# An antibody Fv against a VapC family toxin

The target was a VapC family toxin from a type II toxin-antitoxin system of Desulfobacter, possibly a single domain of the protein.

Target sequence: MIFLDTCALLYYAFERKQLSFTATRKIEENDGFLISSISIWEIGIKIKKGKLNIPISLQEFISKLHQVHHFYILSIDEKIWMDSLNLVWDHRDPADRVIVASAGANHMELLTSDRIILDFYFKAVW

The site combined helices and loops. It included an aromatic stretch, F120, Y121 and F122, the small residues G104 and A105, and charged side chains such as K26, D83 and E109.

Starting Fv: VH: QVQLVESGPGRVKPSQTLSLTCTVSGDSVSNADDNWNWIRQPAGKELEWIGRINHRGYTLYNPSLKSRVTISVDRSKNEFSLTLNSVTAADTAVYFCGRLNIDTGLDYWGQGTLVTVSS VL: AIQMTQSPSTLSASVGDRVTITCRASQDVYKFLAWYQQKPGKAPKLLIYDADNLASGVPTRFSGSGSGTEFTLTISSLQPDDFASYYCQQSYGPITFGRGTKVEIK

In silico complex, binder last:
């Protein structure tokens, strides 16, 4: 199982050629994927603000994700919210903090191209 | 099986540049599951992490040293290197290179090399 | 940076004693904690990874426990080879080490 951040999810879904060699291998080597439910919110907000354009509606995208074999969307409980607030990390992005706390709590590799996340989380890969 | 060996000068004058190389055998510096680290230890004092470099050449440095540190990788020689600028007596330490494996942590260390900064 | 508070700084013990060393993290580091042994003039040697997994070739008298912010290294029956310095290290974020614990002969 490998955790995806929002950008890695979008590359996997719509722009596979943008995946690094390492990211492609990690996807092929793993039997399943996890995302945080905050990635849905992050995508939705970016579409609303005109900062992201995807070729299908968000509802259609979520429907397609449920059809992917061994693809899981994790809810965020109060422990993960509190963990995200308490990270000793000066990065302020709430979505990134929730994703990194979720990956850590599950002791999982996190697929991300974000250098700020790669600099913090030991199991972040790209 | 995996072996790391530090090499470089044992003495550096104040205000000059410290340069070390770590030669890796039994593993590849291009391995995606590994990060290549420099760690130092002044005599009788604490271990201090200096920084790391991954298979893509992406670095992370200890914030207290970041302005003076460069870590690089040479894939053709299977080596990685440390450069520390503007050294002072406070930089006198044993310098170790280390492999940080994603599953087991800092599992292989070089034997260490003493670098003395003296005028 | 994630601070690691290690205690005690020095411990005097006899062969056969049960030795306990503690390490506290300034934030939740989950199970991203390792323990190292270092003898004078030598590189640190990995003892425990992921809080409680014994590294290859390490005697079973060594054990690790804990998660989150509180961690313990235990030596169940101290041997002459175990007089050394011990360090904890977190790897959830950028690597930081505890200040070390020197285990000395009583």

All structures and binding effects described here were computed, not measured. Binder residues carry the prefix VH or VL, and unprefixed residues belong to the target. Numbering is sequential along each chain. Each mutant was compared with its parent, the best design up to that point.

## 1. VL G93D

VL G93, in CDR-L3, only grazed F120. Replacing it with aspartate was predicted to diminish binding sharply, and no reliable complex emerged. The loop may have lacked room for a side chain, or needed the backbone flexibility of glycine.

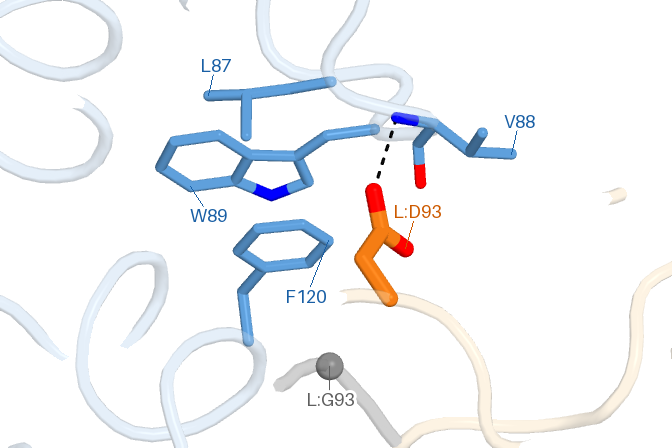
VL G93D near L87, V88 and F120, with the old side chain in gray, the new in orange and target residues in blue. In every panel, a dashed line is a polar contact in that particular model; the text goes by what most predictions agree on, which may be fewer bonds.

## 2. VH I102A

In CDR-H3, VH I102 lay against E109, F122 and K123, and its backbone hydrogen-bonded to K123. The alanine mutant came out far behind in the prediction and could not be placed with confidence. Since alanine can make the same backbone bond, lost side-chain packing was the likelier cause.

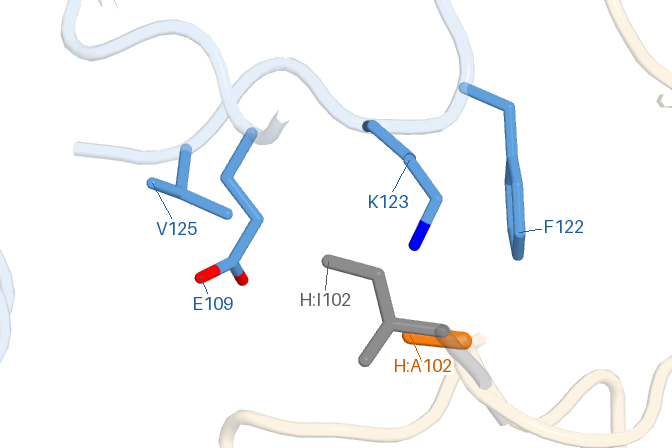
VH I102A beside E109, F122 and K123.

## 3. VL Y30W and VL P94I

VL Y30, in CDR-L1, hydrogen-bonded to D83 and covered D83, G104 and A105, while VL P94, in CDR-L3, rested on F120. Predicted binding was greatly reduced, leaving no dependable pose. Tryptophan lacks the tyrosine hydroxyl and isoleucine lacks proline's rigidity, so either substitution could have been responsible.

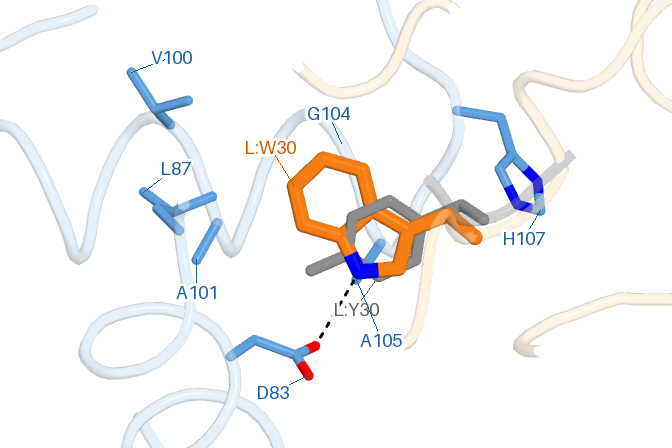
VL Y30W with D83, G104 and A105.

## 4. VH N35K

VH N35, in CDR-H1, had no persistent contact with the target. The lysine mutant was superior by the score and became the parent.

VH K35 packed against F122 and hydrogen-bonded to its backbone, suggesting that the longer side chain spanned a gap that asparagine could not. Nearby, VH R52 moved its hydrogen bond from the backbone of L118 to that of F120, VH Y58 gained contact with L118, and VH H55 lost its bond to T22.

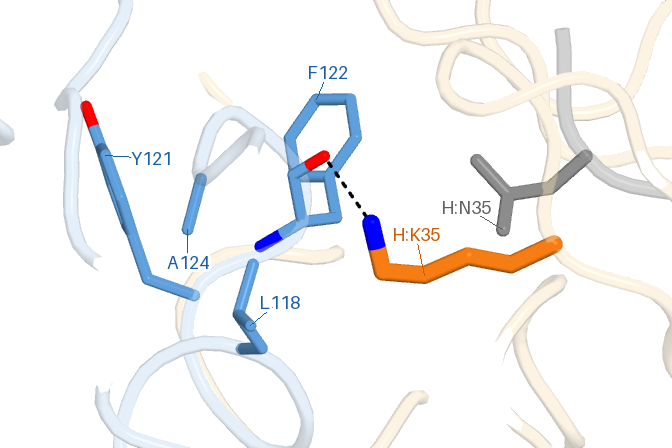
VH N35K near Y121, F122 and A124.

## 5. VH D33V, VH L100F and VL Y30D

VH D33, in CDR-H1, formed salt bridges with R25 and K26. VH L100, in CDR-H3, touched F122, and VL Y30 engaged D83, G104 and A105. Together the substitutions were predicted to be very harmful, and the binding mode became uncertain. Lost salt bridges, crowding at F122 and a new negative charge near D83 were all plausible causes.

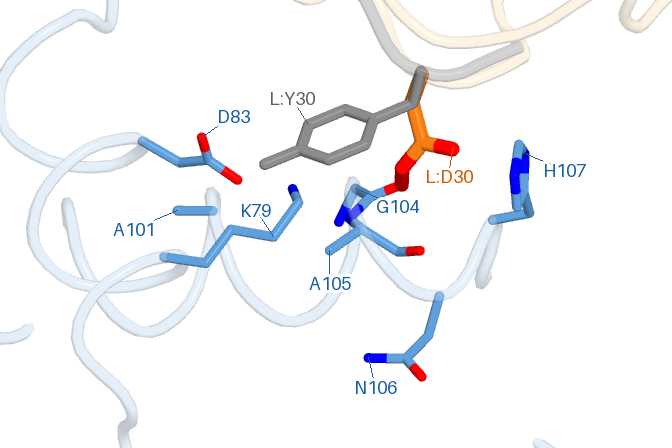
VL Y30D among K79, D83, G104 and A105.

## 6. VH L60Y and VL Y92M

In the parent, VH L60 of CDR-H2 only brushed D119 and F120, and VL Y92 of CDR-L3 leaned on L87. Predicted binding was improved, and both substitutions were carried forward.

VH Y60 packed against D119 and F120, and VL M92 also met F120. VL G93 gained a backbone-to-backbone hydrogen bond with F120, while VH R52 lost its bond there. A broad ring and a flexible methionine probably enclosed F120 more fully, though their contributions were not separated.

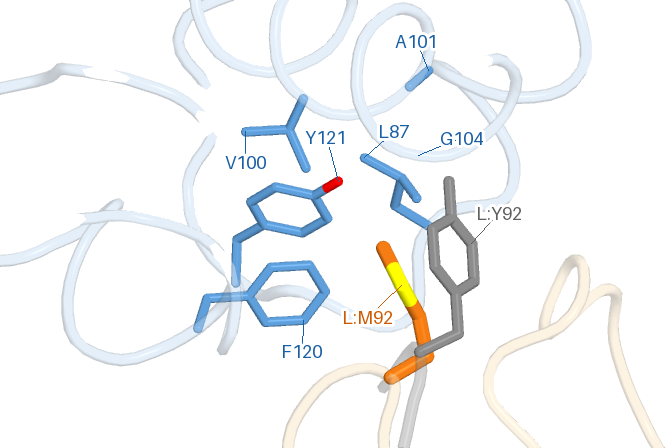
VL Y92M with L87, F120 and Y121.

## 7. VH L100S and VH N101V

These CDR-H3 neighbours both met F122, VH L100 firmly and VH N101 marginally. The double mutant was far inferior by the score and gave no trustworthy complex. Serine may have removed hydrophobic cover from F122, or the branched valine may have distorted the loop.

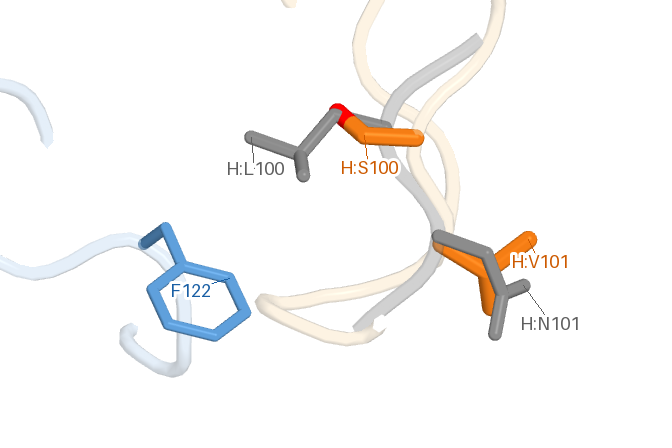
VH L100S and VH N101V beside F122, overlaid on the parent's pose.

## 8. VH H55N, VH I102K and VL V29F

VH H55, in CDR-H2, lightly touched T22 and W126. VH I102 packed against E109 and K123, and VL V29, in CDR-L1, made no lasting contact. The combination was predicted to boost binding and became the parent.

VH N55 hydrogen-bonded to the backbone of W126. VH K102 kept the backbone bond to K123 and formed a salt bridge with E109, although it approached the similarly charged K26. VL F29 stayed off the target, but adjacent VL Y30 gained packing and a hydrogen bond with A101. Any of these changes might have contributed.

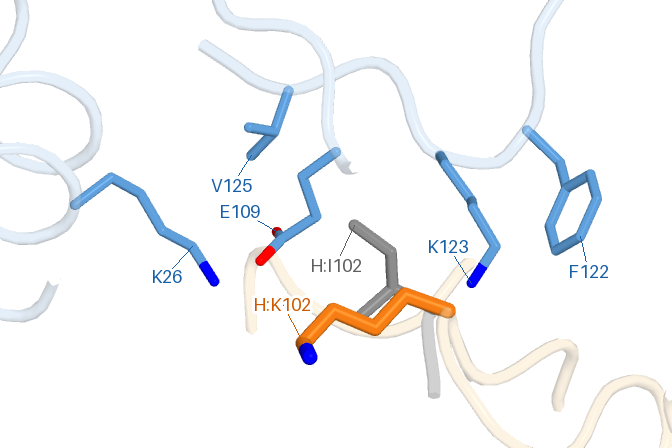
VH I102K near K26, E109 and K123.

## 9. VH D33G and VH Y58D

VH D33 paired with K26 while lying close to E109, and VH Y58, in CDR-H2, rested on R115 and L118. This mutant fell far behind in the prediction.

VH G33 made no stable contact, VH D58 touched R115 but not L118, and the bond from VH N55 to W126 disappeared. Losing both a salt bridge and aromatic packing probably outweighed any relief of repulsion from E109.

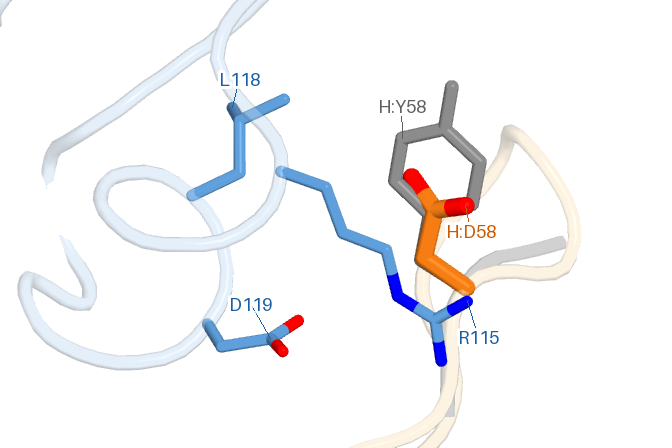
VH Y58D beside R115, L118 and D119.

## 10. VH D33F

Here VH D33, the salt-bridge partner of K26, was replaced alone. Phenylalanine was predicted to diminish binding greatly.

The ring packed against R25 and K26, but VH K35 lost its packing on F122, and hydrogen bonds from VH N55 to W126 and VH T59 to R115 vanished. Nonpolar contact apparently could not replace charge pairing at this basic patch.

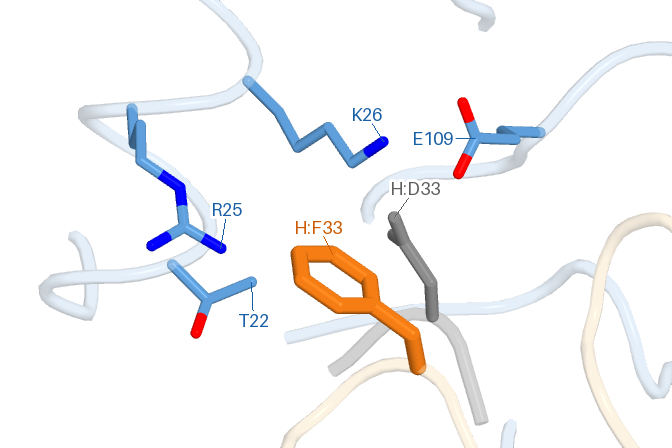
VH D33F with T22, R25, K26 and E109.

## 11. VH Y58F and VL G93L

VH Y58 contacted R115 and L118, and VL G93 shared a backbone hydrogen bond with F120. Predicted binding was severely reduced, with no convincing pose. The first substitution removed only a hydroxyl, whereas the second added bulk where aspartate had already fared badly. Loss of the glycine was therefore the stronger suspect, though it was not isolated here.

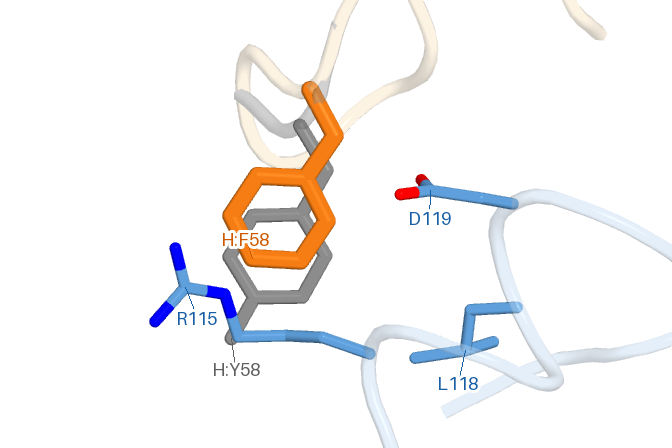
VH Y58F near R115, L118 and D119.

## 12. VH K102R, VL D50G and VL S91T

VH K102 paired with E109, VL D50 of CDR-L2 skimmed H107, and VL S91 of CDR-L3 touched F122. By the score, the mutant was markedly inferior.

Arginine and threonine preserved their predecessors' contacts, while VL G50 made none consistently. Elsewhere, VH L100 lost its packing on F122 and VH N55 its bond to W126. This suggested a shifted interface, but the contacts did not reveal which substitution was responsible.

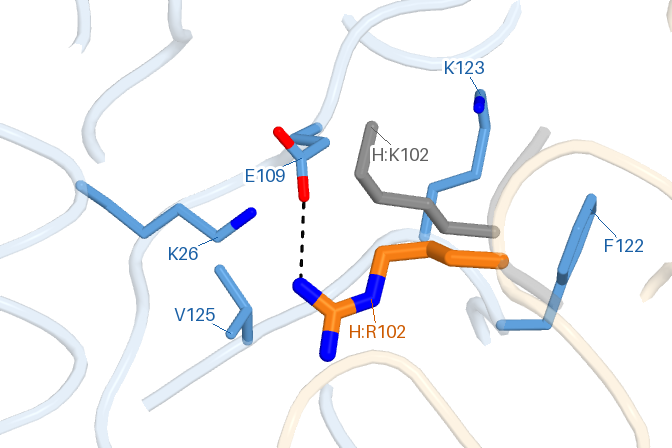
VH K102R beside K26, E109 and K123.

## 13. VL S91A

VL S91 sat against F122. Alanine was predicted to be harmless but offered no advantage, so the parent was retained. VL A91 kept the contact, implying that the serine hydroxyl mattered little.

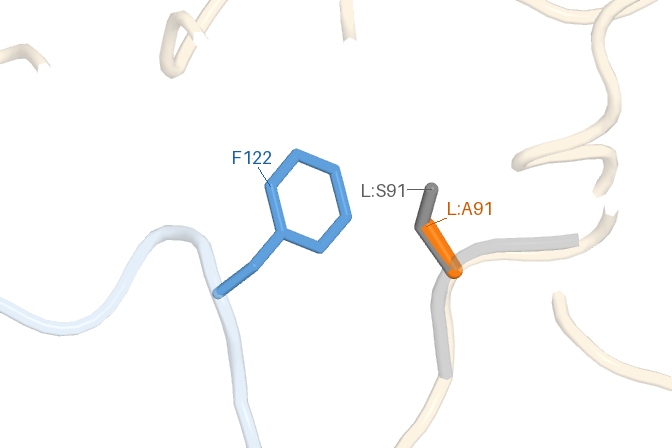
VL S91A next to F122.

## 14. VH R56I and VH Y58K

Within CDR-H2, VH R56 lay on W126 and VH Y58 on R115 and L118. The pair of substitutions came out behind in the prediction.

VH I56 only just reached L118 and W126. VH K58 retained R115 and gained a salt bridge with D119 but gave up L118, and VH T59 lost its backbone bond to R115. The new charge pair apparently did not repay these losses.

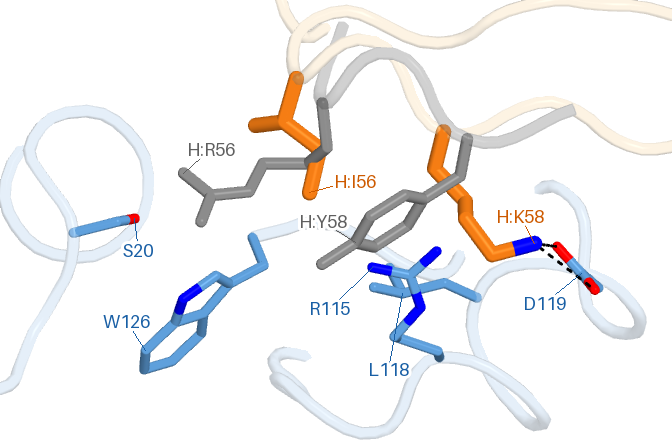
VH R56I and VH Y58K with R115, L118, D119 and W126.

## 15. VH K102I

This reversion removed the lysine that paired with E109 near K26. Predicted binding was essentially unchanged, and the parent kept its lysine.

VH I102 packed against E109, K123 and V125 and preserved the backbone bond to K123. Added packing and relief from K26 repulsion may have balanced the lost salt bridge. The gain in mutant 8 thus probably owed more to VH H55N, VL V29F or both.

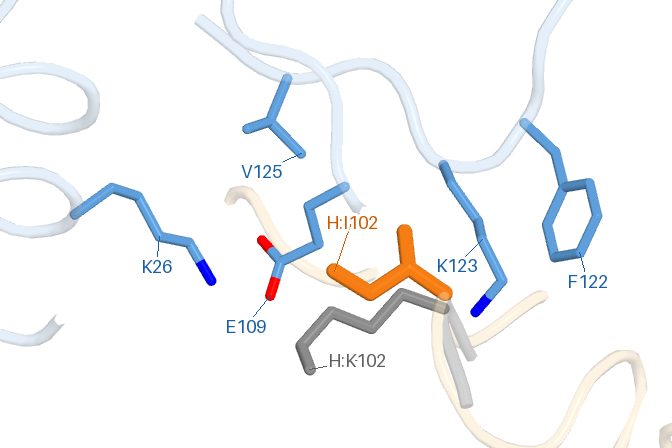
VH K102I near K26, E109, K123 and V125.

## The resulting design

Mutant 8 was the best overall, far superior to the starting Fv by the score, with a confidently modelled interface. It carried VH N35K, VH H55N, VH L60Y, VH I102K, VL V29F and VL Y92M.

Final Fv: VH: QVQLVESGPGRVKPSQTLSLTCTVSGDSVSNADDKWNWIRQPAGKELEWIGRINNRGYTYYNPSLKSRVTISVDRSKNEFSLTLNSVTAADTAVYFCGRLNKDTGLDYWGQGTLVTVSS VL: AIQMTQSPSTLSASVGDRVTITCRASQDFYKFLAWYQQKPGKAPKLLIYDADNLASGVPTRFSGSGSGTEFTLTISSLQPDDFASYYCQQSMGPITFGRGTKVEIK

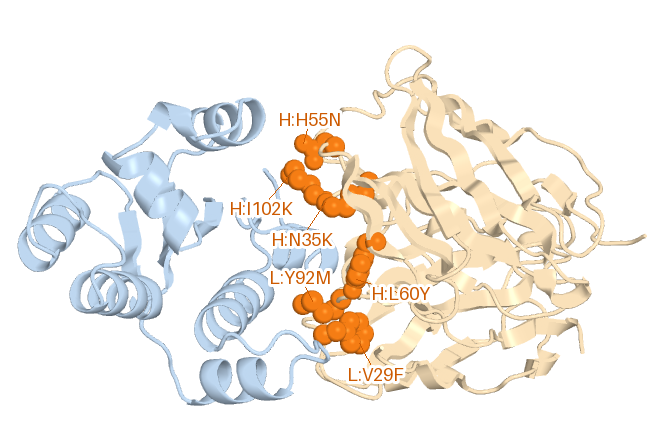
The final complex, with the target in pale blue, the binder in pale orange and substituted side chains as orange spheres.

## What the target asked of a binder

The predictions favored enclosing the aromatic stretch while bonding to its backbone. VH K35, VH L100, VL F32 and a small residue at VL 91 surrounded F122, with the lysine supplying a long hydrogen-bond donor. VH Y60, VL M92 and the backbone of VL G93 engaged F120.

Around this core, they favored an acid at VH 33 facing K26, tyrosine at VL 30 for D83, and tyrosine at VH 58 over R115 and L118, although the tyrosines were changed only in combinations. VH N55 offered a possibly useful bond to W126, and VH 102 accepted isoleucine or lysine about equally.

The clearest things to avoid were aspartate at VL 93, alanine at VH 102 and phenylalanine at VH 33, each predicted to be very harmful alone. More broadly, every mutant that replaced VL G93, VL Y30, VH D33, VH Y58 or VH L100 came out behind in the prediction.